A binder for this site on the ribonuclease VapC has to hold a largely helical surface where small alanines and larger aliphatic side chains lie among charged residues. The chemical problem is to cover the nonpolar groups without stranding the polar ones away from water. All structures and outcomes described here are model predictions, and none comes from experiment.

The target sequence is: MACLLDTDVLIHLRDGDTVIADKVAALDEAVLMSIVSRLELEGGVYREPAYAHVRRARLDAILAAVPTIAFDDEAAAAYGAIVASAGYSRRKLLDRMIAAQALVHRASLATTNGDDYGDVPGLRLLKW

The starting binder, a nanobody, is: EVQLVESGGGLVQAGGSLRLSCVASGINARLYDMAWYRQPPGNERDWVATILFKTPAYADSVKGRFTVSRDNAKNTLYLQMNSLEPEDTATYYCWDFLKNIWGQGTLVTVSS

Numbering runs sequentially along each chain and follows no antibody scheme. At the outset, the binder's CDR2 loop lies against target residues including Val24, Ile62 and Ala65, while CDR3 reaches from target Ala21 across to Val54. Each variant is made from the current lead, the best design up to that point, and compared with it.

With Ala29Ser + Thr50Ile + Lys99Ser in place, the target is predicted to be engaged better than by the starting design. In CDR2, Thr50 only grazes target Ala61, whereas isoleucine rests against it, plausibly because a wholly nonpolar side chain suits that methyl group. Binder position 29 still has no steady partner, and position 99 still only brushes target Arg58. No edit can be credited alone, and all three are carried forward.

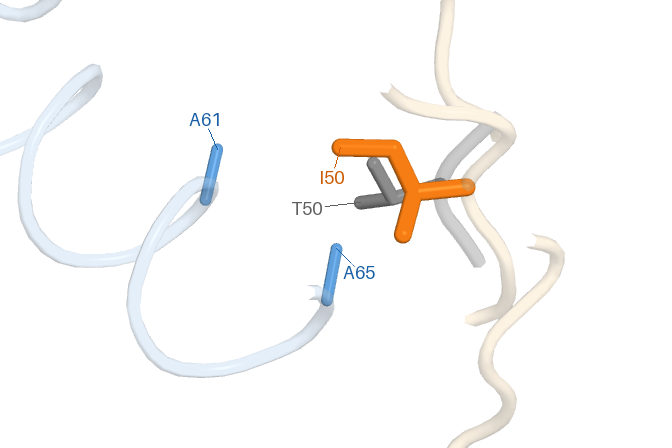
Thr50Ile is shown near target Ala61 and Ala65, with the old side chain gray, the new one orange and target residues blue. Only one of the repeated predictions is pictured each time, with dashes for its possible hydrogen bonds; the discussion ignores those that don't recur across predictions.

Once Asp33Thr + Asn100Asp is made, the binder is expected to grip the target more tightly than the current lead does. Position 33 in CDR1 gives up a faint contact with target Ala21, and position 100 in CDR3 stays against target Val54. Binder Phe53 trades target Val66 for Ala25. These small shifts do not clearly explain the gain, but both edits are kept.

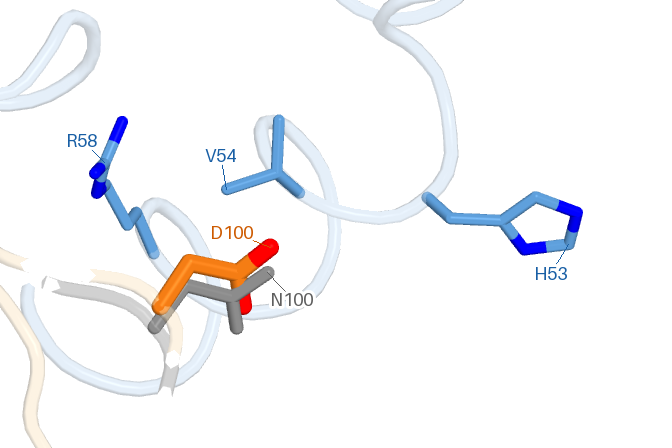
Asn100Asp is shown with target His53, Val54 and Arg58.

The modelled interaction made by the Phe97Asp variant loses much of its strength against the current lead. Phe97 in CDR3 nestles among target Leu13, Arg58, Ala61 and Ile62, and its backbone hydrogen-bonds to Arg58. With aspartate, no reliable binding arrangement emerges. A short, charged group is presumably a poor replacement for the ring in such nonpolar surroundings, even beside an arginine.

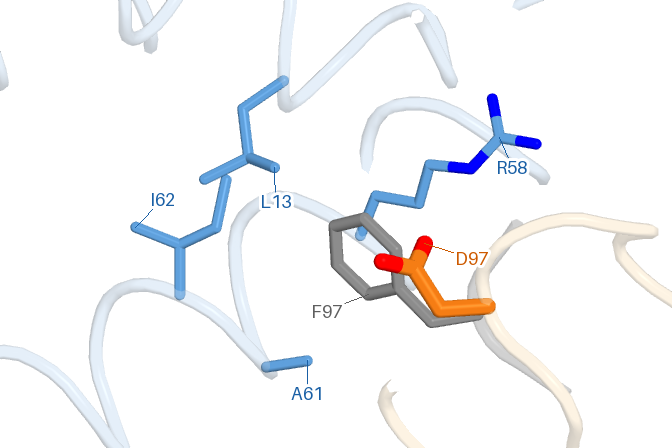
Phe97Asp is laid onto the earlier design's pose among target Leu13, Arg58, Ala61 and Ile62.

Adding Leu52Phe + Phe97Lys to the binder should make predicted binding far weaker. Lys97 hydrogen-bonds to the backbone of target Leu13 and Arg14 but forfeits the ring's contacts, and binder Trp95 and Leu98 also lose contacts. In CDR2, Phe52 keeps target Ile62 and Ala65 and adds Val66. The new interactions apparently cannot repay the disruption of CDR3.

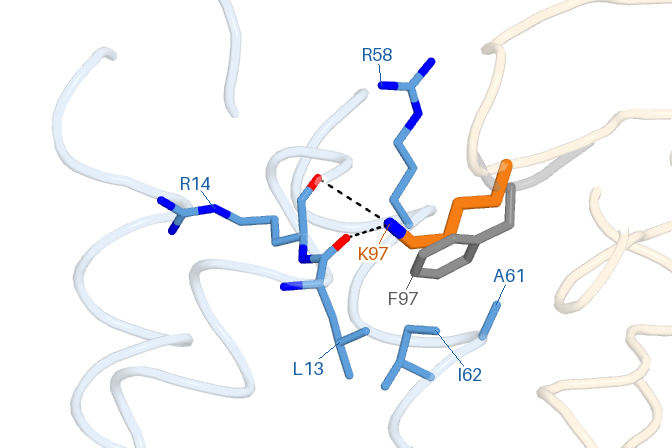
Phe97Lys is shown with target Leu13, Arg14, Arg58, Ala61 and Ile62.

Versus the current lead, the Phe53Met + Lys54Tyr + Phe97Asp variant is predicted to be much the weaker binder. The edits remove a CDR2 ring lying on target Leu13, Ala21, Val24 and Ala25, and a lysine that hydrogen-bonds to the target backbone at Ala25 and Leu27. The variant cannot be placed with confidence. Phe97Asp has that effect alone, so little is learned about the other edits.

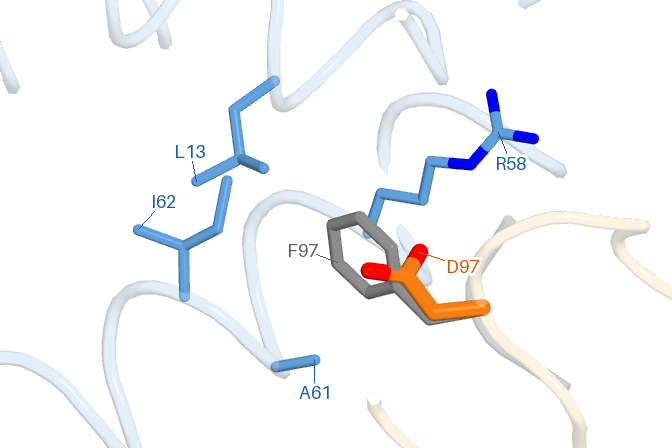
This variant's Phe97Asp is overlaid on the earlier design's pose beside target Leu13, Arg58, Ala61 and Ile62.

Trp95Tyr is predicted to impair binding severely. The CDR3 tryptophan spreads over target Ala57, Arg58 and Ala61, while the tyrosine version yields no dependable complex. Aromatic character alone seems insufficient, and the broader indole may be needed to cover this stretch of helix.

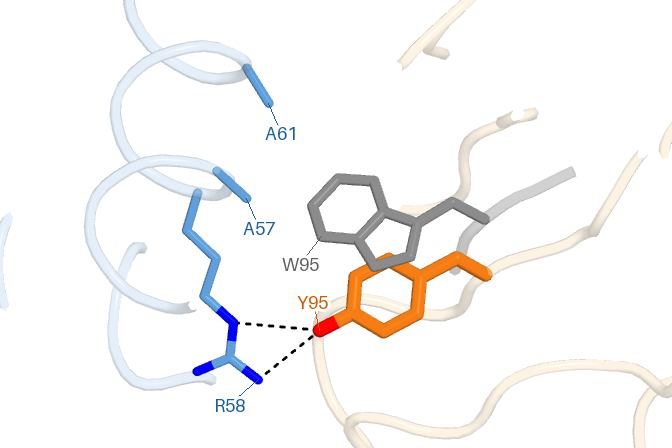
Trp95Tyr is shown against target Ala57, Arg58 and Ala61.

With Lys54Glu + Phe97Gln + Ser99Thr in place, the target is expected to be engaged far worse than by the current lead. The edits reverse the charge of a CDR2 residue that bonds to the target backbone, replace the central CDR3 ring with a polar amide, and enlarge a serine that skims target Arg58. The resulting geometry is too uncertain to apportion the loss.

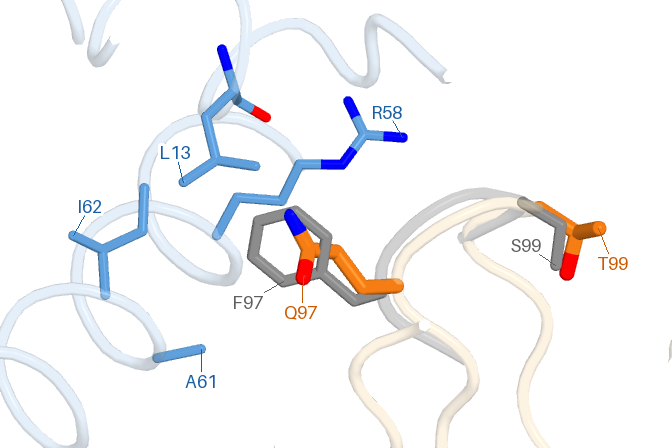
Phe97Gln and Ser99Thr are laid onto the earlier design's pose with target Leu13, Arg58, Ala61 and Ile62.

Once Arg30Phe + Ile50Val + Asp100Trp is made, the modelled binder grips the target far more loosely than the current lead does. Arg30 in CDR1 forms a salt bridge with target Asp22, which phenylalanine cannot do. Valine offers less surface to target Ala61, and tryptophan adds bulk beside target Val54. Any of these could explain why no settled complex is found.

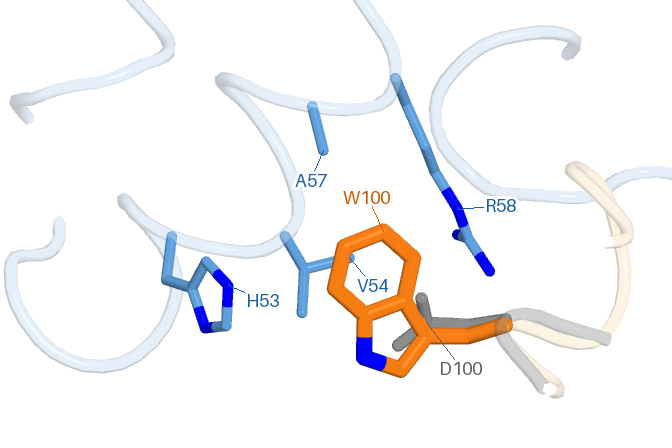
Asp100Trp is shown near target His53, Val54, Ala57 and Arg58.

The computed interaction made by the Phe97Gln + Ser99Thr variant loses a great deal of strength against the current lead. Its placement is unreliable even with binder Lys54 intact, so the earlier charge reversal is not needed for such a loss. Removing the ring that lies on target Leu13 and Ile62 is the likelier cause, since binder Ser99 hardly meets the target.

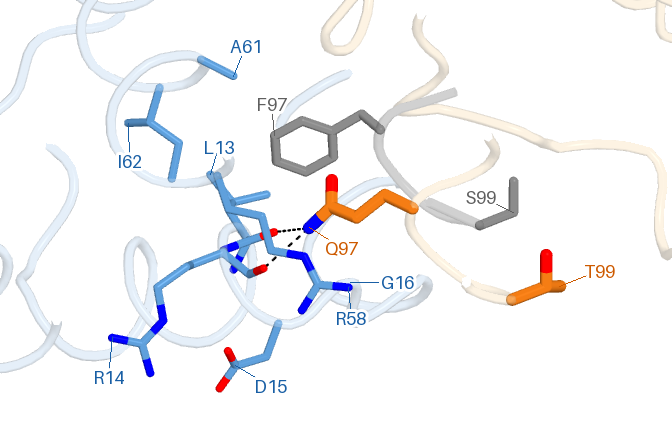
Phe97Gln and Ser99Thr are shown with target Leu13 through Gly16, Arg58, Ala61 and Ile62.

Adding Phe97Trp to the binder is expected to make binding much weaker. Tryptophan retains the backbone hydrogen bond and the contacts with target Arg58, Ala61 and Ile62, but loses Leu13. Binder Trp95 also parts from target Ala61, and binder Asp100 from target Val54. The larger ring appears to fit poorly and unsettle its CDR3 neighbours.

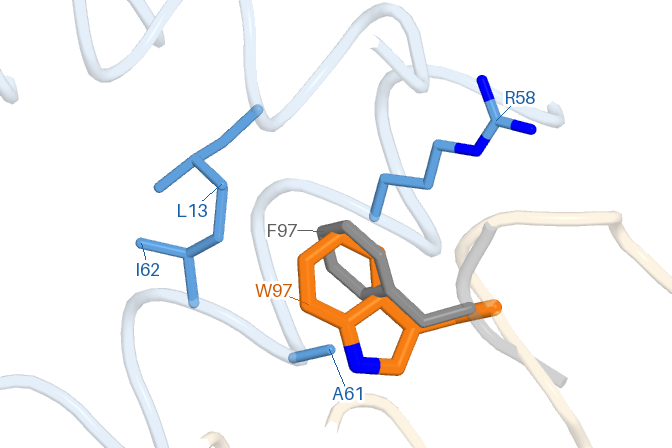
Phe97Trp is shown among target Leu13, Arg58, Ala61 and Ile62.

Versus the current lead, the Phe53Ile variant is predicted to be the stronger binder. This CDR2 position gives up target Leu13, Ala21, Val24 and Ala25 and instead meets Val31 on a target strand. Binder Leu52 now reaches target Leu13, and binder Ala57 meets target Ala65. The smaller, branched side chain may let the whole loop seat more comfortably, and this variant becomes the current lead.

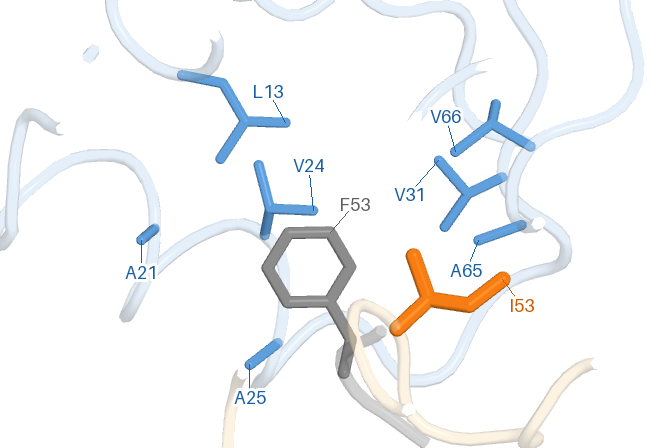
Phe53Ile is shown with target residues including Leu13, Ala21, Val24, Ala25 and Val31.

Tyr32Leu + Leu52Phe + Leu98Phe is computed to impair binding. CDR1 position 32 loses target Ala25, binder position 52 exchanges target Leu13 for Val66, and Phe98 in CDR3 adds target Asp17. Binder Ile53 slips from target Val31 to Val24 and Ala25, while binder Lys54 swaps a salt bridge with target Asp28 for a hydrogen bond to the target backbone. This reseating of CDR2 may outweigh the added contacts.

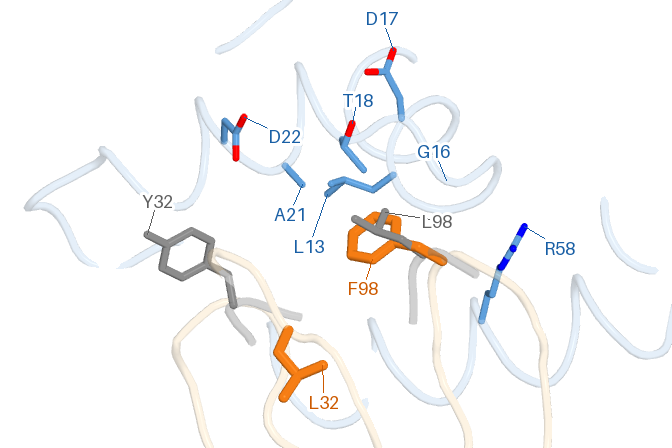
Leu98Phe and Tyr32Leu are shown with target residues including Gly16, Asp17, Thr18, Ala21 and Arg58.

With Thr33Leu + Ile53Met + Phe97Glu in place, predicted engagement of the target is far worse than with the current lead. Binder Thr33 makes only a glancing contact and Ile53 touches target Val31, but the variant gives no trustworthy structure for comparison. By analogy with aspartate, a carboxylate in place of the Phe97 ring is the main suspect.

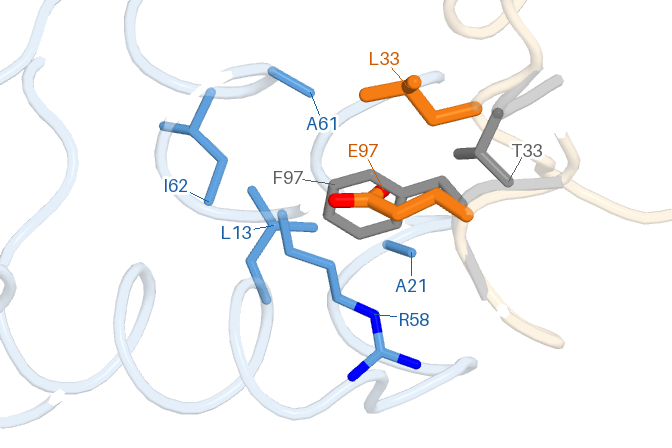
Phe97Glu and Thr33Leu are overlaid on the earlier design's pose with target Leu13, Ala21, Arg58, Ala61 and Ile62.

Once Leu52Lys is made, the binder is expected to hold the target far more loosely than the current lead does. The CDR2 leucine sits among target Leu13, Ile62 and Ala65, and with lysine there the binder finds no convincing position. None of those side chains can compensate a charge, so burying one is probably costly.

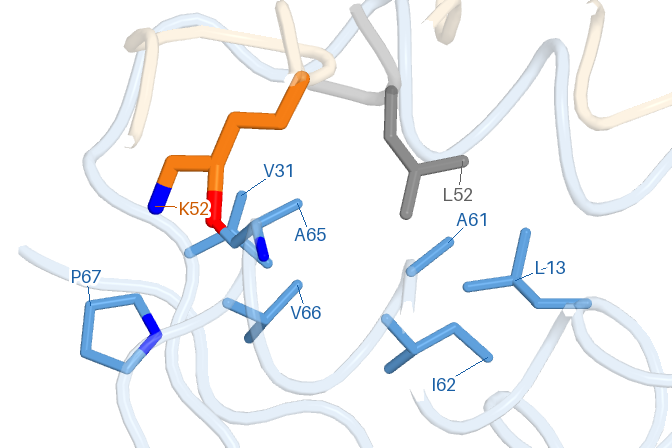
Leu52Lys is shown with target residues including Leu13, Val31, Ile62 and Ala65.

The predicted interaction made by the Ile50Thr + Leu98Phe variant falls far short of the current lead's strength. Thr50 still meets target Ala61, but Phe98 loses target Thr18 and Ala21, keeping Gly16 and the backbone bond to Arg58. CDR2 again shifts toward target Val24 and Ala25 at the expense of Leu13, Val31 and Asp28. The earlier variant carrying Leu98Phe shares this shift, which implicates that edit without isolating it.

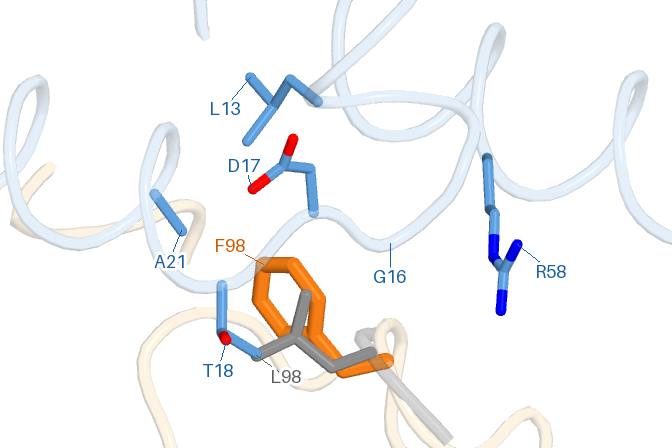
Leu98Phe is shown beside target Leu13, Gly16, Asp17, Thr18, Ala21 and Arg58.

Adding Ile50Tyr + Leu52Ile + Ile53Ala should make modelled binding much weaker. These CDR2 edits put a large ring beside target Ala61, move the branch point of the side chain lying on target Leu13 and Ile62, and shorten the one that reaches target Val31. No credible complex results, perhaps because the loop needs a matching shape as well as nonpolar character.

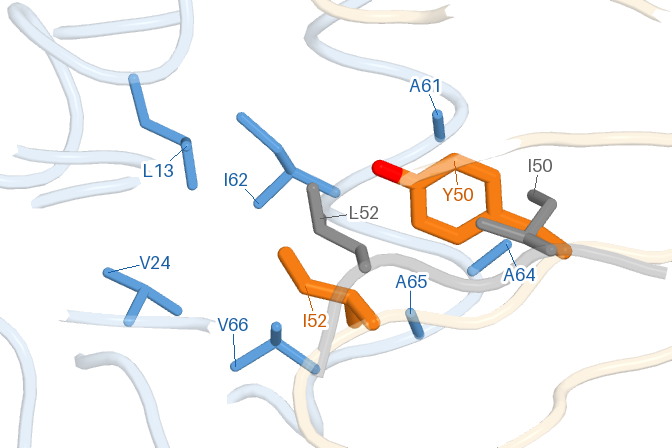
Leu52Ile and Ile50Tyr are shown with target residues including Leu13, Ala61, Ile62 and Ala65.

Versus the current lead, the Ile50Thr + Thr55Asn + Leu98Val variant is predicted to be by far the weaker binder. Val98 keeps the backbone bond to target Arg58 but no longer touches Gly16, Thr18 or Ala21, suggesting that it is too short. Binder position 50 leaves target Ala61 and merely grazes Ala65. Position 55 in CDR2 has no steady partner before or after.

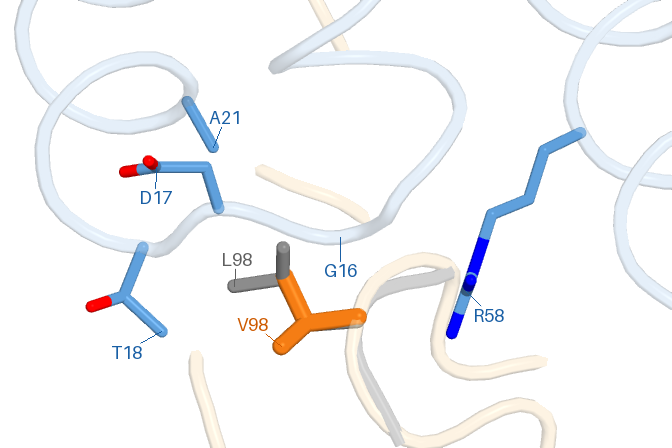
Leu98Val is shown with target Gly16, Asp17, Thr18, Ala21 and Arg58.

Arg30Thr + Ser99Gly is expected to impair binding greatly. Threonine cannot maintain the salt bridge to target Asp22, and glycine may make CDR3 more flexible beside target Arg58. The variant's placement is uncertain, as with the earlier variant lacking binder Arg30, though neither isolates that residue.

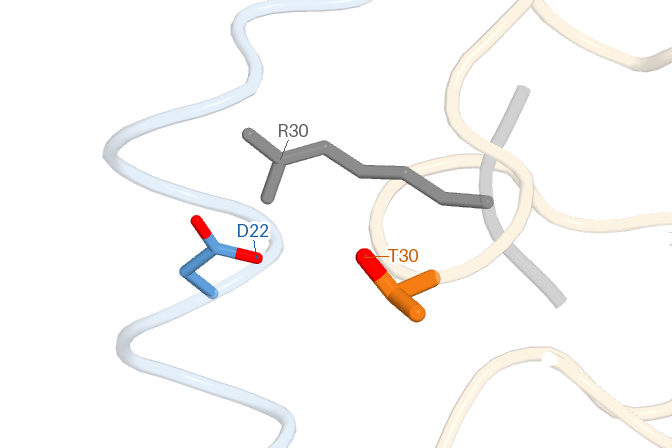
Arg30Thr is shown beside target Asp22.

With Leu52Ile + Ile53Phe + Leu98Asn in place, the target is predicted to be engaged far worse than by the current lead. The edits reshape the side chain against target Ile62, restore the less favoured ring at binder position 53, and put a polar amide where leucine covers target Gly16, Thr18 and Ala21. No reliable structure is available to separate their effects.

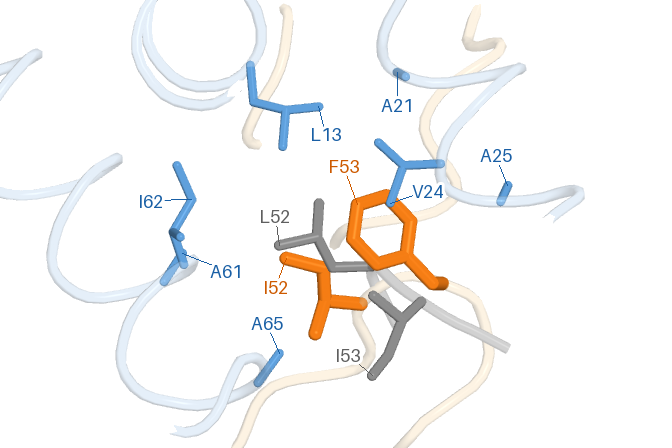
Leu52Ile and Ile53Phe are shown with target residues including Leu13, Val24, Ala25, Ile62 and Ala65.

The best design overall is the Phe53Ile variant, which carries Ala29Ser + Asp33Thr + Thr50Ile + Phe53Ile + Lys99Ser + Asn100Asp. It is predicted to bind far better than the starting design, and its interface is modelled with confidence.

Its sequence is: EVQLVESGGGLVQAGGSLRLSCVASGINSRLYTMAWYRQPPGNERDWVAIILIKTPAYADSVKGRFTVSRDNAKNTLYLQMNSLEPEDTATYYCWDFLSDIWGQGTLVTVSS

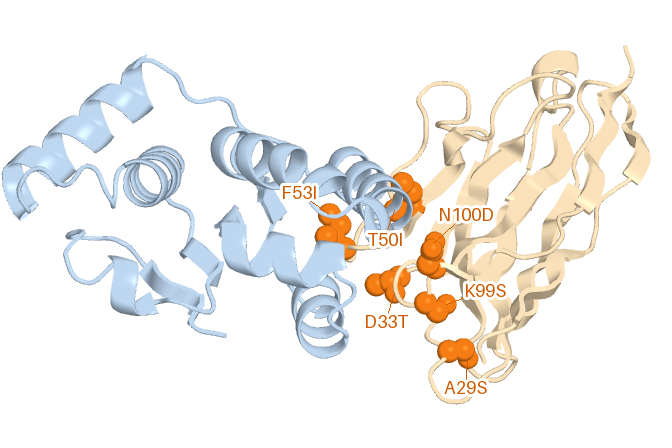
The whole final complex is shown with the target pale blue, the binder pale orange and the side chains that differ from the start as orange spheres.

The predictions favour a closely fitted nonpolar core built from CDR3 and CDR2. In CDR3, they favour phenylalanine at 97 among target Leu13, Arg58, Ala61 and Ile62, and tryptophan at 95 over target Ala57, Arg58 and Ala61. In CDR2, they favour leucine at 52 against target Leu13, Ile62 and Ala65, and isoleucine at 53 reaching target Val31. Evidence from combined edits, which is less direct, supports binder Ile50 on target Ala61, binder Leu98 across target Gly16, Thr18 and Ala21, and binder Arg30 paired with target Asp22. Binder Lys54 adds a modelled salt bridge to target Asp28. The predictions argue against charged or polar side chains at binder position 97, lysine at 52, and resizing the rings at 95 and 97, where even a chemically conservative exchange carries a large computed cost.